The surface covered by this nanobody lay on the acyl carrier protein of Frisingicoccus sp., where helices and adjoining loops presented hydrophobic side chains among acidic ones. None of the binders was made or assayed; their structures and binding effects are all predictions.

Target sequence: MLERIKETIANTLAVDADIIKPETSLKEDLEADSLDFVELVMSLEDEFDVKIGEDDTAKIQTVQDIIDYLKAQGVEE

Starting nanobody: QVQLQESGGGLVQAGGSLRLSCAASGRSIINYVMGWFRQAPGKEREFVTAIRMSDGRTNYADSVKGRFTISRDNAKNTAYLQMNSLKPEDTAVYYCAGIGSDDLSFFSPDSYWGQGTQVTVSS

A model of the two together, with the target as the first chain:
């Protein structure tokens, strides 16, 4: 799961996957803004075949938040 | 604080065009990301397009790429949505939203939303 998330983030934000860790902040560490974040959410939905609702997107700040959301949706490691 | 006012919605035949405007008042939106979302009856609100007002970088949902164009006029504190080759499935209430560049989500408490403008595409 983590490696697929890192690859999705790296491709979407044009960053090196090797710097991405569960504690990585999308805003503070990867300098994402809301334009970047919208694209990332769409890419995650496609990669994992899930829907991420408005309230759920508002709670995502770190890579760990993404991991926790996908686990709650039943996505397997 | 920022108030957003959409205009330009209406009824149009399939294949037609409309231009929506989102005028901001209260403060400059130069440091904002401005976006358009839409909601059809019985459906969840979906992202359409967004623009970073400072540099003009854009993003589009796949369903509108090549047909819709977002643009800006910072002198008028306004974002625009040019909608071409309209289809009946584009029928929705279109919402303008804005958020500061520091924030990640358009759905955070700090975001601003207009009241929406109806776009209806007849076949």
């Amino acid at each position: 799961m983590l490696e697929r998330i890192k690859e999705t983030i790296a491709n979407t934000l044009a960053v090196d996957a090797d710097i991405i860790k569960p504690e990585t902040s999308l805003k503070e560490d990867l300098e994402a803004d809301s334009l970047d974040f919208v694209e990332l959410v769409m890419s995650l939905e496609d990669e994992f075949d899930v829907k991420i609702g408005e309230d759920d997107t508002a709670k995502i700040q770190t890579v760990q938040d993404i991991i926790d959301y996908l686990k709650a949706q039943g996505v397997e490691e | 604080q920022v108030q957003l006012q959409e205009s330009g919605g209406g009824l149009v035949q399939a294949g037609g065009s409309l231009r929506l405007s989102c005028a901001a008042s209260g403060r400059s939106i130069i440091n904002y990301v401005m976006g358009w979302f839409r909601q059809a009856p019985g459906k969840e609100r979906e992202f359409v397009t967004a623009i970073r007002m400072s540099d003009g970088r854009t993003n589009y949902a796949d369903s509108v790429k090549g047909r819709f164009t977002i643009s800006r006029d910072n002198a008028k504190n306004t974002a625009y949505l040019q909608m071409n080759s309209l289809k009946p499935e584009d029928t929705a209430v279109y919402y303008c939203a804005g958020i500061g560049s520091d924030d990640l989500s358009f759905f955070s408490p700090d975001s601003y939303w207009g009241q929406g403008t109806q776009v209806t595409v007849s076949s």

Numbering is sequential along each chain and follows no antibody scheme. At the outset, the binder's V33 (CDR1) and R52, R57 and N59 (CDR2) gathered around target L35, with the arginines paired to target D33 and D36, respectively. From the framework, F47 lay against target V38 and M42, and R45 formed a salt bridge with target E54. In CDR3, L104 rested among target L26, K27, A32, D33 and F37, while F106 met target V38 and F107 met target E54. Each step altered the best design so far, the incumbent, and was compared with it.

The first step, L104I/S105K in CDR3, was predicted to weaken binding greatly. Isoleucine lost leucine's contacts with target L26 and A32, although the lysine gained hydrogen bonds to the backbone of target A58 and I60. Branching nearer the backbone may have spoiled the fit, but either substitution could have been responsible.

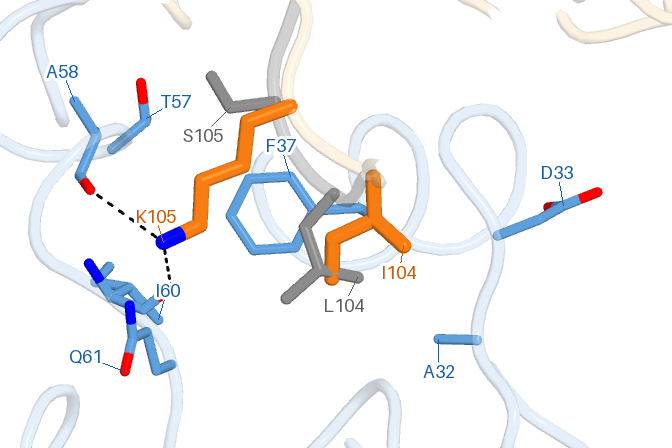
L104I/S105K is shown near target A32, F37, A58 and I60, with old side chains gray, new ones orange and target residues blue. Throughout, dashed lines are the polar contacts of just the one model drawn; the text counts only contacts that most of the models share.

With L104N/S105G/F107Q, the nanobody was predicted to bind far more weakly. No reliable bound arrangement emerged, so the contacts are unknown. Trading hydrophobic side chains for amides while adding a flexible glycine plausibly cost CDR3 both packing and shape.

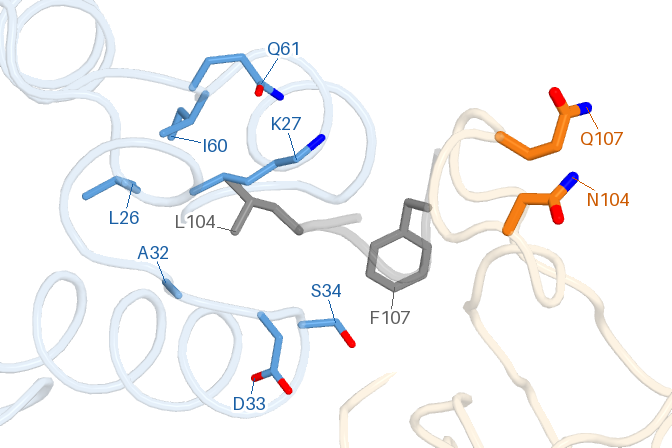
L104N and F107Q are overlaid on the earlier pose, with target L26, K27, A32 and D33.

N59I in CDR2 was predicted to strengthen binding and entered the incumbent. Asparagine had touched target L35 and hydrogen-bonded to E39; isoleucine gave up that bond and lay against L35, V38 and E39. Binder R52 also gained a salt bridge to target D36. Covering this nonpolar stretch of helix was apparently worth more than the hydrogen bond.

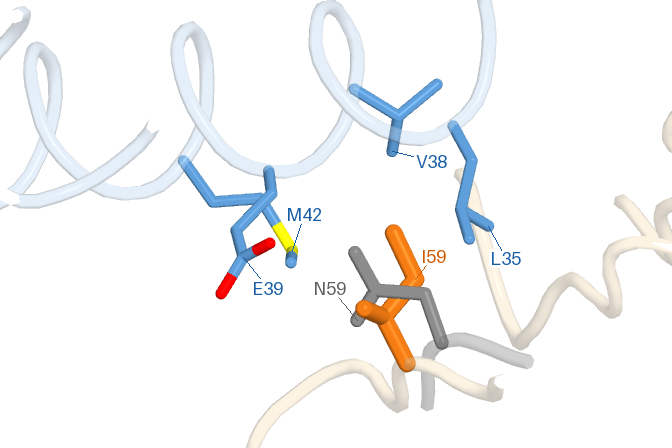
N59I is shown with target L35, V38, E39 and M42.

Next came S101R/S105F, predicted to weaken binding sharply. The arginine paired with target D33 from a previously unengaged position, and the phenylalanine spread over target F37, T57, A58, I60 and Q61, a patch that serine had only grazed. These added contacts do not explain the loss.

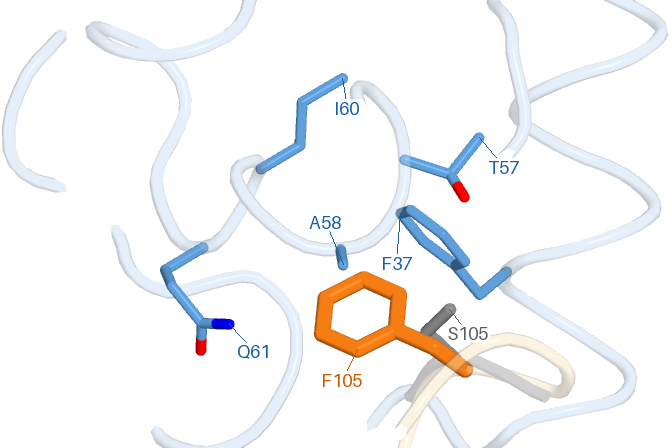
S105F appears beside target F37, T57, A58, I60 and Q61.

The L104Y variant was predicted to bind more weakly. Tyrosine hydrogen-bonded to the backbone of target I60 and Q61, and binder S105 settled against target F37, but leucine's contacts with target L26 and A32 disappeared. The flat, polar-tipped ring seemed to suit this site less well than a compact aliphatic group.

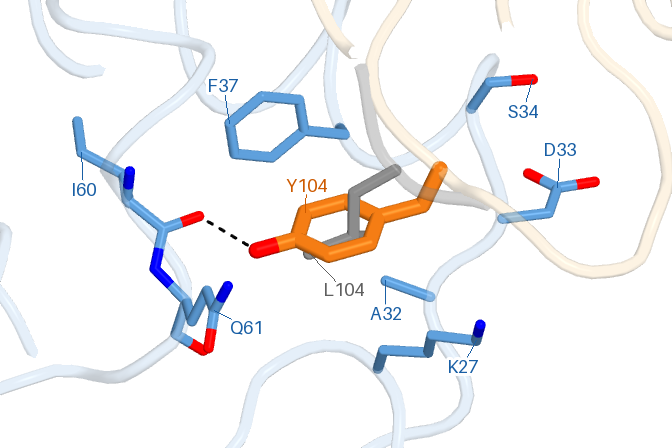
L104Y is drawn among target K27, A32, F37, I60 and Q61.

G100D/D103Y/D110Y in CDR3 was predicted to strengthen binding, and all three were carried forward. Where D103 had only brushed the target, Y103 formed a backbone-to-backbone hydrogen bond with target S34, and binder S105 came to rest on target F37. Positions 100 and 110 made no lasting contact before or after. A better-seated loop or less negative charge near an acidic target may have helped, though no single substitution can be credited.

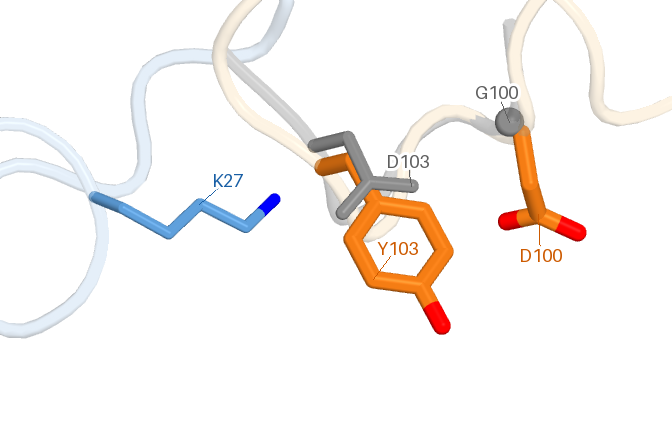
D103Y and G100D are shown with target K27.

For R52P in CDR2, the prediction was much weaker binding. Proline still touched target L35 but could not replace the salt bridges to D33 and D36. Binder R57 switched from target E39 to D33, binder V33 left L35, and binder D102 lost its backbone hydrogen bond to target K27. Both the missing charge and proline's backbone constraint may have contributed.

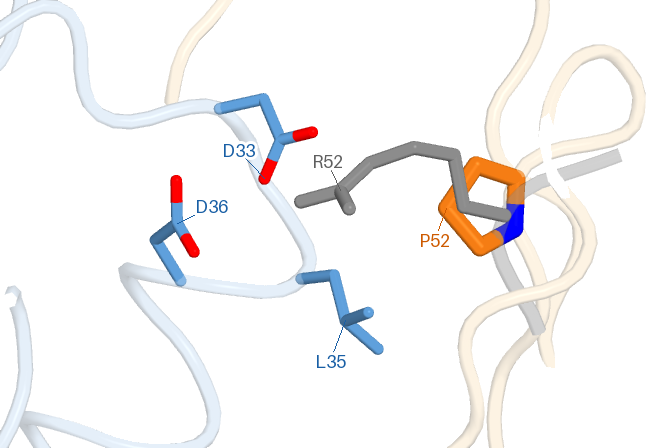
R52P appears with target D33, L35 and D36.

I59N/Y110D/S111G was predicted to weaken binding. The restored asparagine regained its hydrogen bond to target E39 but lost contact with V38, while binder positions 110 and 111 remained unengaged. This was consistent with a preference for hydrophobic packing at 59, without isolating it.

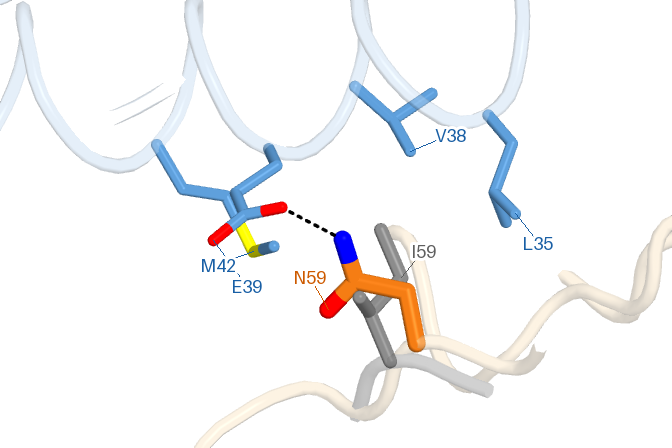
I59N is drawn beside target L35, V38, E39 and M42.

On its own, I59N was predicted to weaken binding severely, and the complex could not be modelled with confidence. The result supported the value of isoleucine against target L35, V38 and E39, but left unexplained why the reversion cost more alone than in the preceding combination.

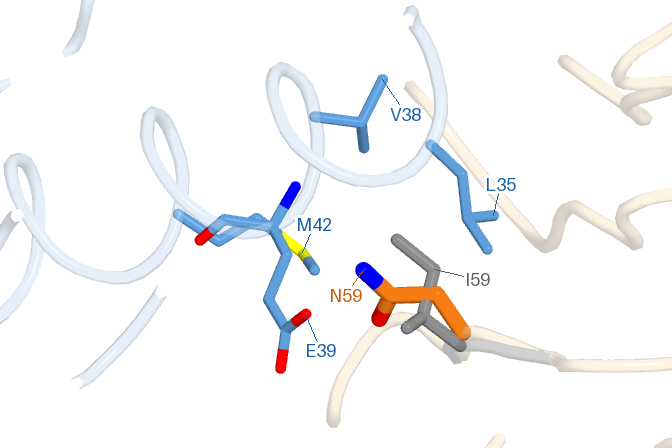
I59N is superimposed on the earlier pose, near target L35, V38, E39 and M42.

A nanobody carrying I51V/R52K/L104H was predicted to bind far more weakly, in a shifted pose. Valine lost a faint contact with target L35, and lysine, despite its charge, kept neither of arginine's salt bridges. Histidine merely grazed target I60, whereas the incumbent's leucine lay against L26, A32, F37 and Q61. Binder F106 also left target V38, and new contacts elsewhere, including binder R57 with target D33, evidently did not compensate.

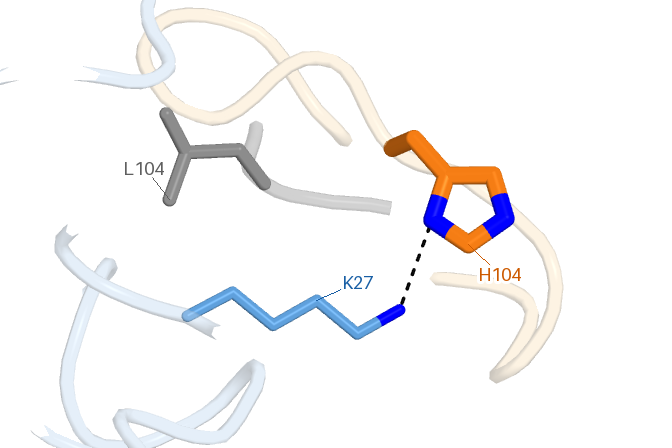
L104H is shown with target K27, the old binder overlaid on the new pose.

Weaker binding was predicted for V33N/Y103F/L104E. Binder N33 exchanged packing on target L35 for hydrogen bonds to D33 and S34, and E104 exchanged leucine's largely nonpolar contacts for a salt bridge with target K27. Polar bonds seemed a poor return for the lost packing. F103 kept the backbone bond to target S34, which thus did not need tyrosine's hydroxyl.

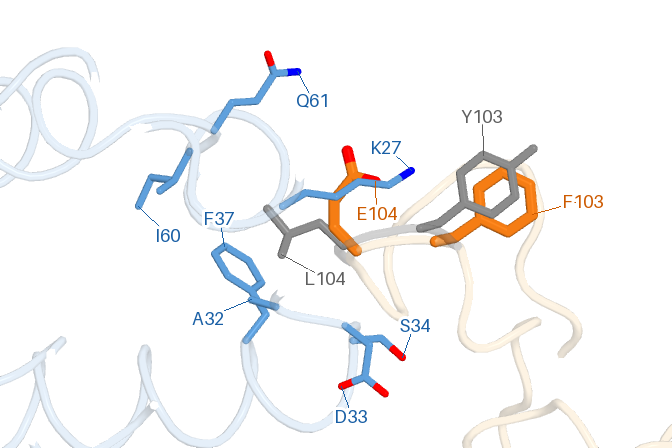
L104E and Y103F appear with target K27, D33, S34 and F37.

L104W was predicted to weaken binding greatly. Tryptophan retained target L26, A32 and F37, traded Q61 for K27 and hydrogen-bonded to the backbone of I60. The contacts alone do not account for the loss; the bulky indole may have been hard to accommodate.

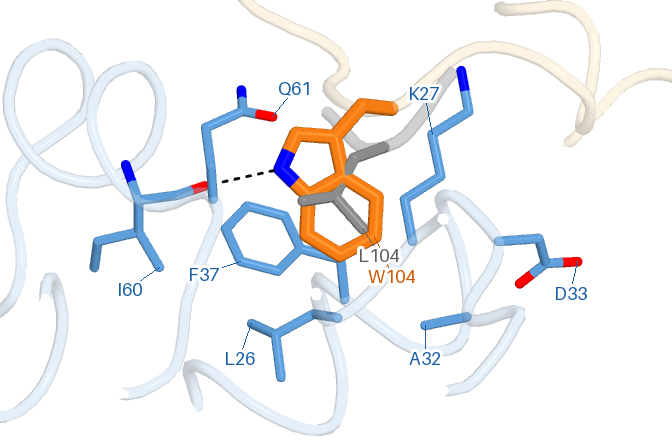
L104W is shown among target L26, K27, A32, F37 and I60.

Farther along CDR3, F106W gave a variant predicted to bind much more weakly. Phenylalanine had touched target S34 and V38; tryptophan stayed on S34 and bonded to its backbone but left V38, while binder S105 lost target F37. The larger ring probably disturbed the loop's seating on the helix.

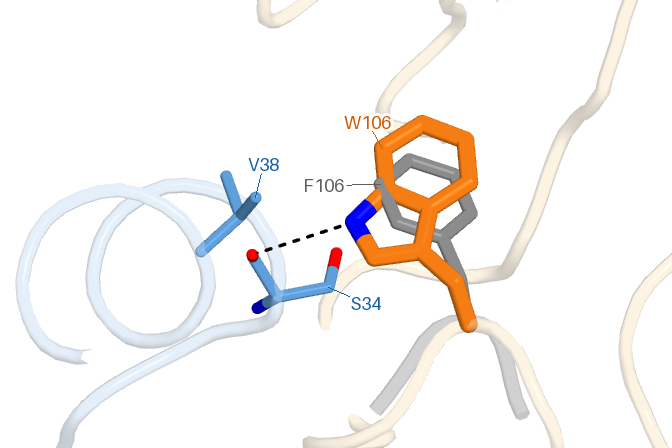
F106W is drawn with target S34 and V38.

The D102Q/S108G variant was predicted to bind more tightly and became the incumbent. Glutamine preserved the backbone hydrogen bond to target K27, and glycine came lightly against target A58. Elsewhere, binder S101 gained a backbone-to-backbone bond with target S34, binder V33 also reached S34, and S105 hydrogen-bonded to target T57, although L104 lost target L26. Removing a negative charge, freeing the backbone, or both may have let CDR3 settle.

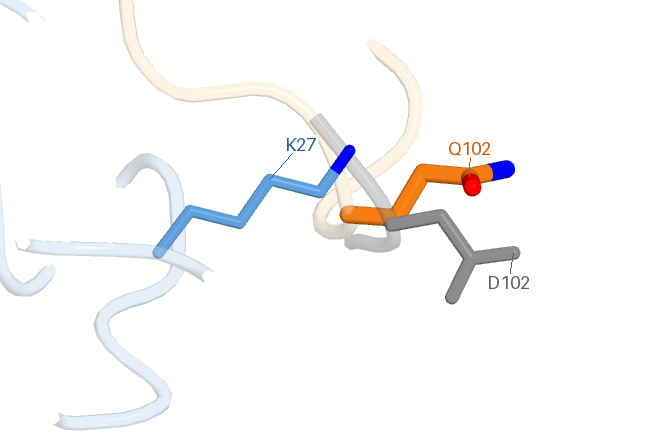
D102Q appears beside target K27.

R52E was predicted to weaken binding drastically, and no dependable pose was found. The substitution put a carboxylate where arginine had bridged target D33 and D36, making repulsion a likely cause.

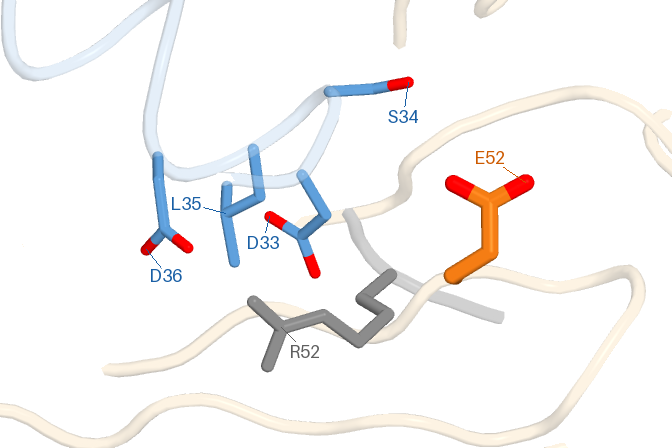
R52E is shown with target D33, S34, L35 and D36.

With L104Y/S105P, binding was predicted to be far weaker. Tyrosine gained target L26 but lost A32 and Q61. Proline lay against target F37, T57 and A58 without serine's hydrogen bond to T57, and binder Y103 lost its backbone bond to target S34, suggesting a distorted loop.

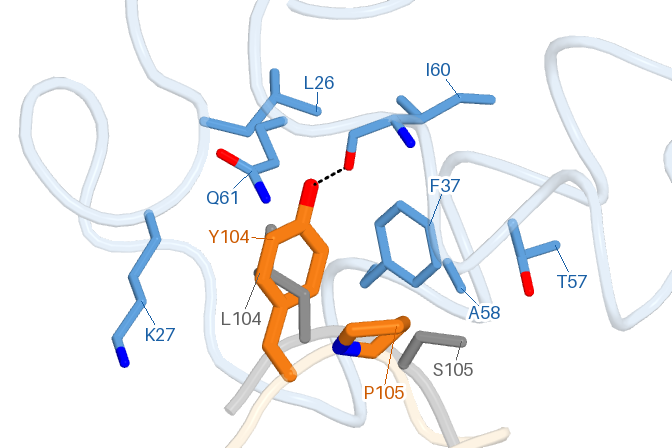
L104Y/S105P is drawn near target L26, K27, F37, T57 and A58.

S101Y/L104Y yielded a nanobody predicted to bind much more weakly. Y101 only skimmed target D33 and S34, where serine had made close contact and a backbone bond, respectively. Y104 again traded target A32 and Q61 for L26, and binder S105 lost its bond to target T57. The paired rings may have crowded the loop.

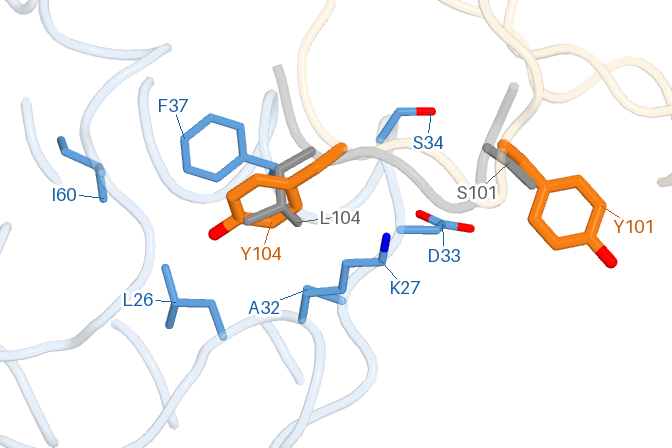
S101Y/L104Y appears among target L26, K27, D33, S34 and F37.

The best design overall combined N59I/G100D/D102Q/D103Y/S108G/D110Y. It had a confidently modelled interface and was predicted to bind far more tightly than the starting nanobody.

Final nanobody: QVQLQESGGGLVQAGGSLRLSCAASGRSIINYVMGWFRQAPGKEREFVTAIRMSDGRTIYADSVKGRFTISRDNAKNTAYLQMNSLKPEDTAVYYCAGIDSQYLSFFGPYSYWGQGTQVTVSS

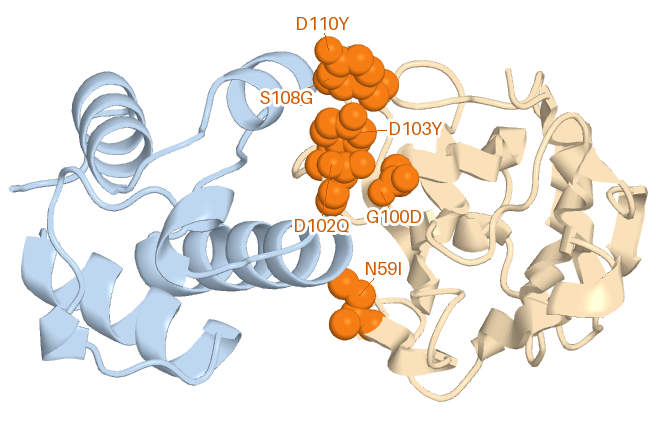
The final complex is shown with the target pale blue, the binder pale orange and side chains that differ from the start as orange spheres.

For this target, the predictions favored a binder that covered the nonpolar patches and met the surrounding acids with arginine. That meant isoleucine at 59 against target L35 and V38, arginine at 52 for target D33 and D36, leucine at 104 against target A32 and F37, and phenylalanine at 106 on target V38. Binder R45, F47 and R57 also contributed contacts but were never varied. The favored CDR3 carried less negative charge, kept small serines at 101 and 105, and bonded through its backbone to target S34. The changes to avoid were losing the arginine at 52, enlarging 104 or 106, and giving up fitted hydrophobic packing for an extra hydrogen bond or salt bridge.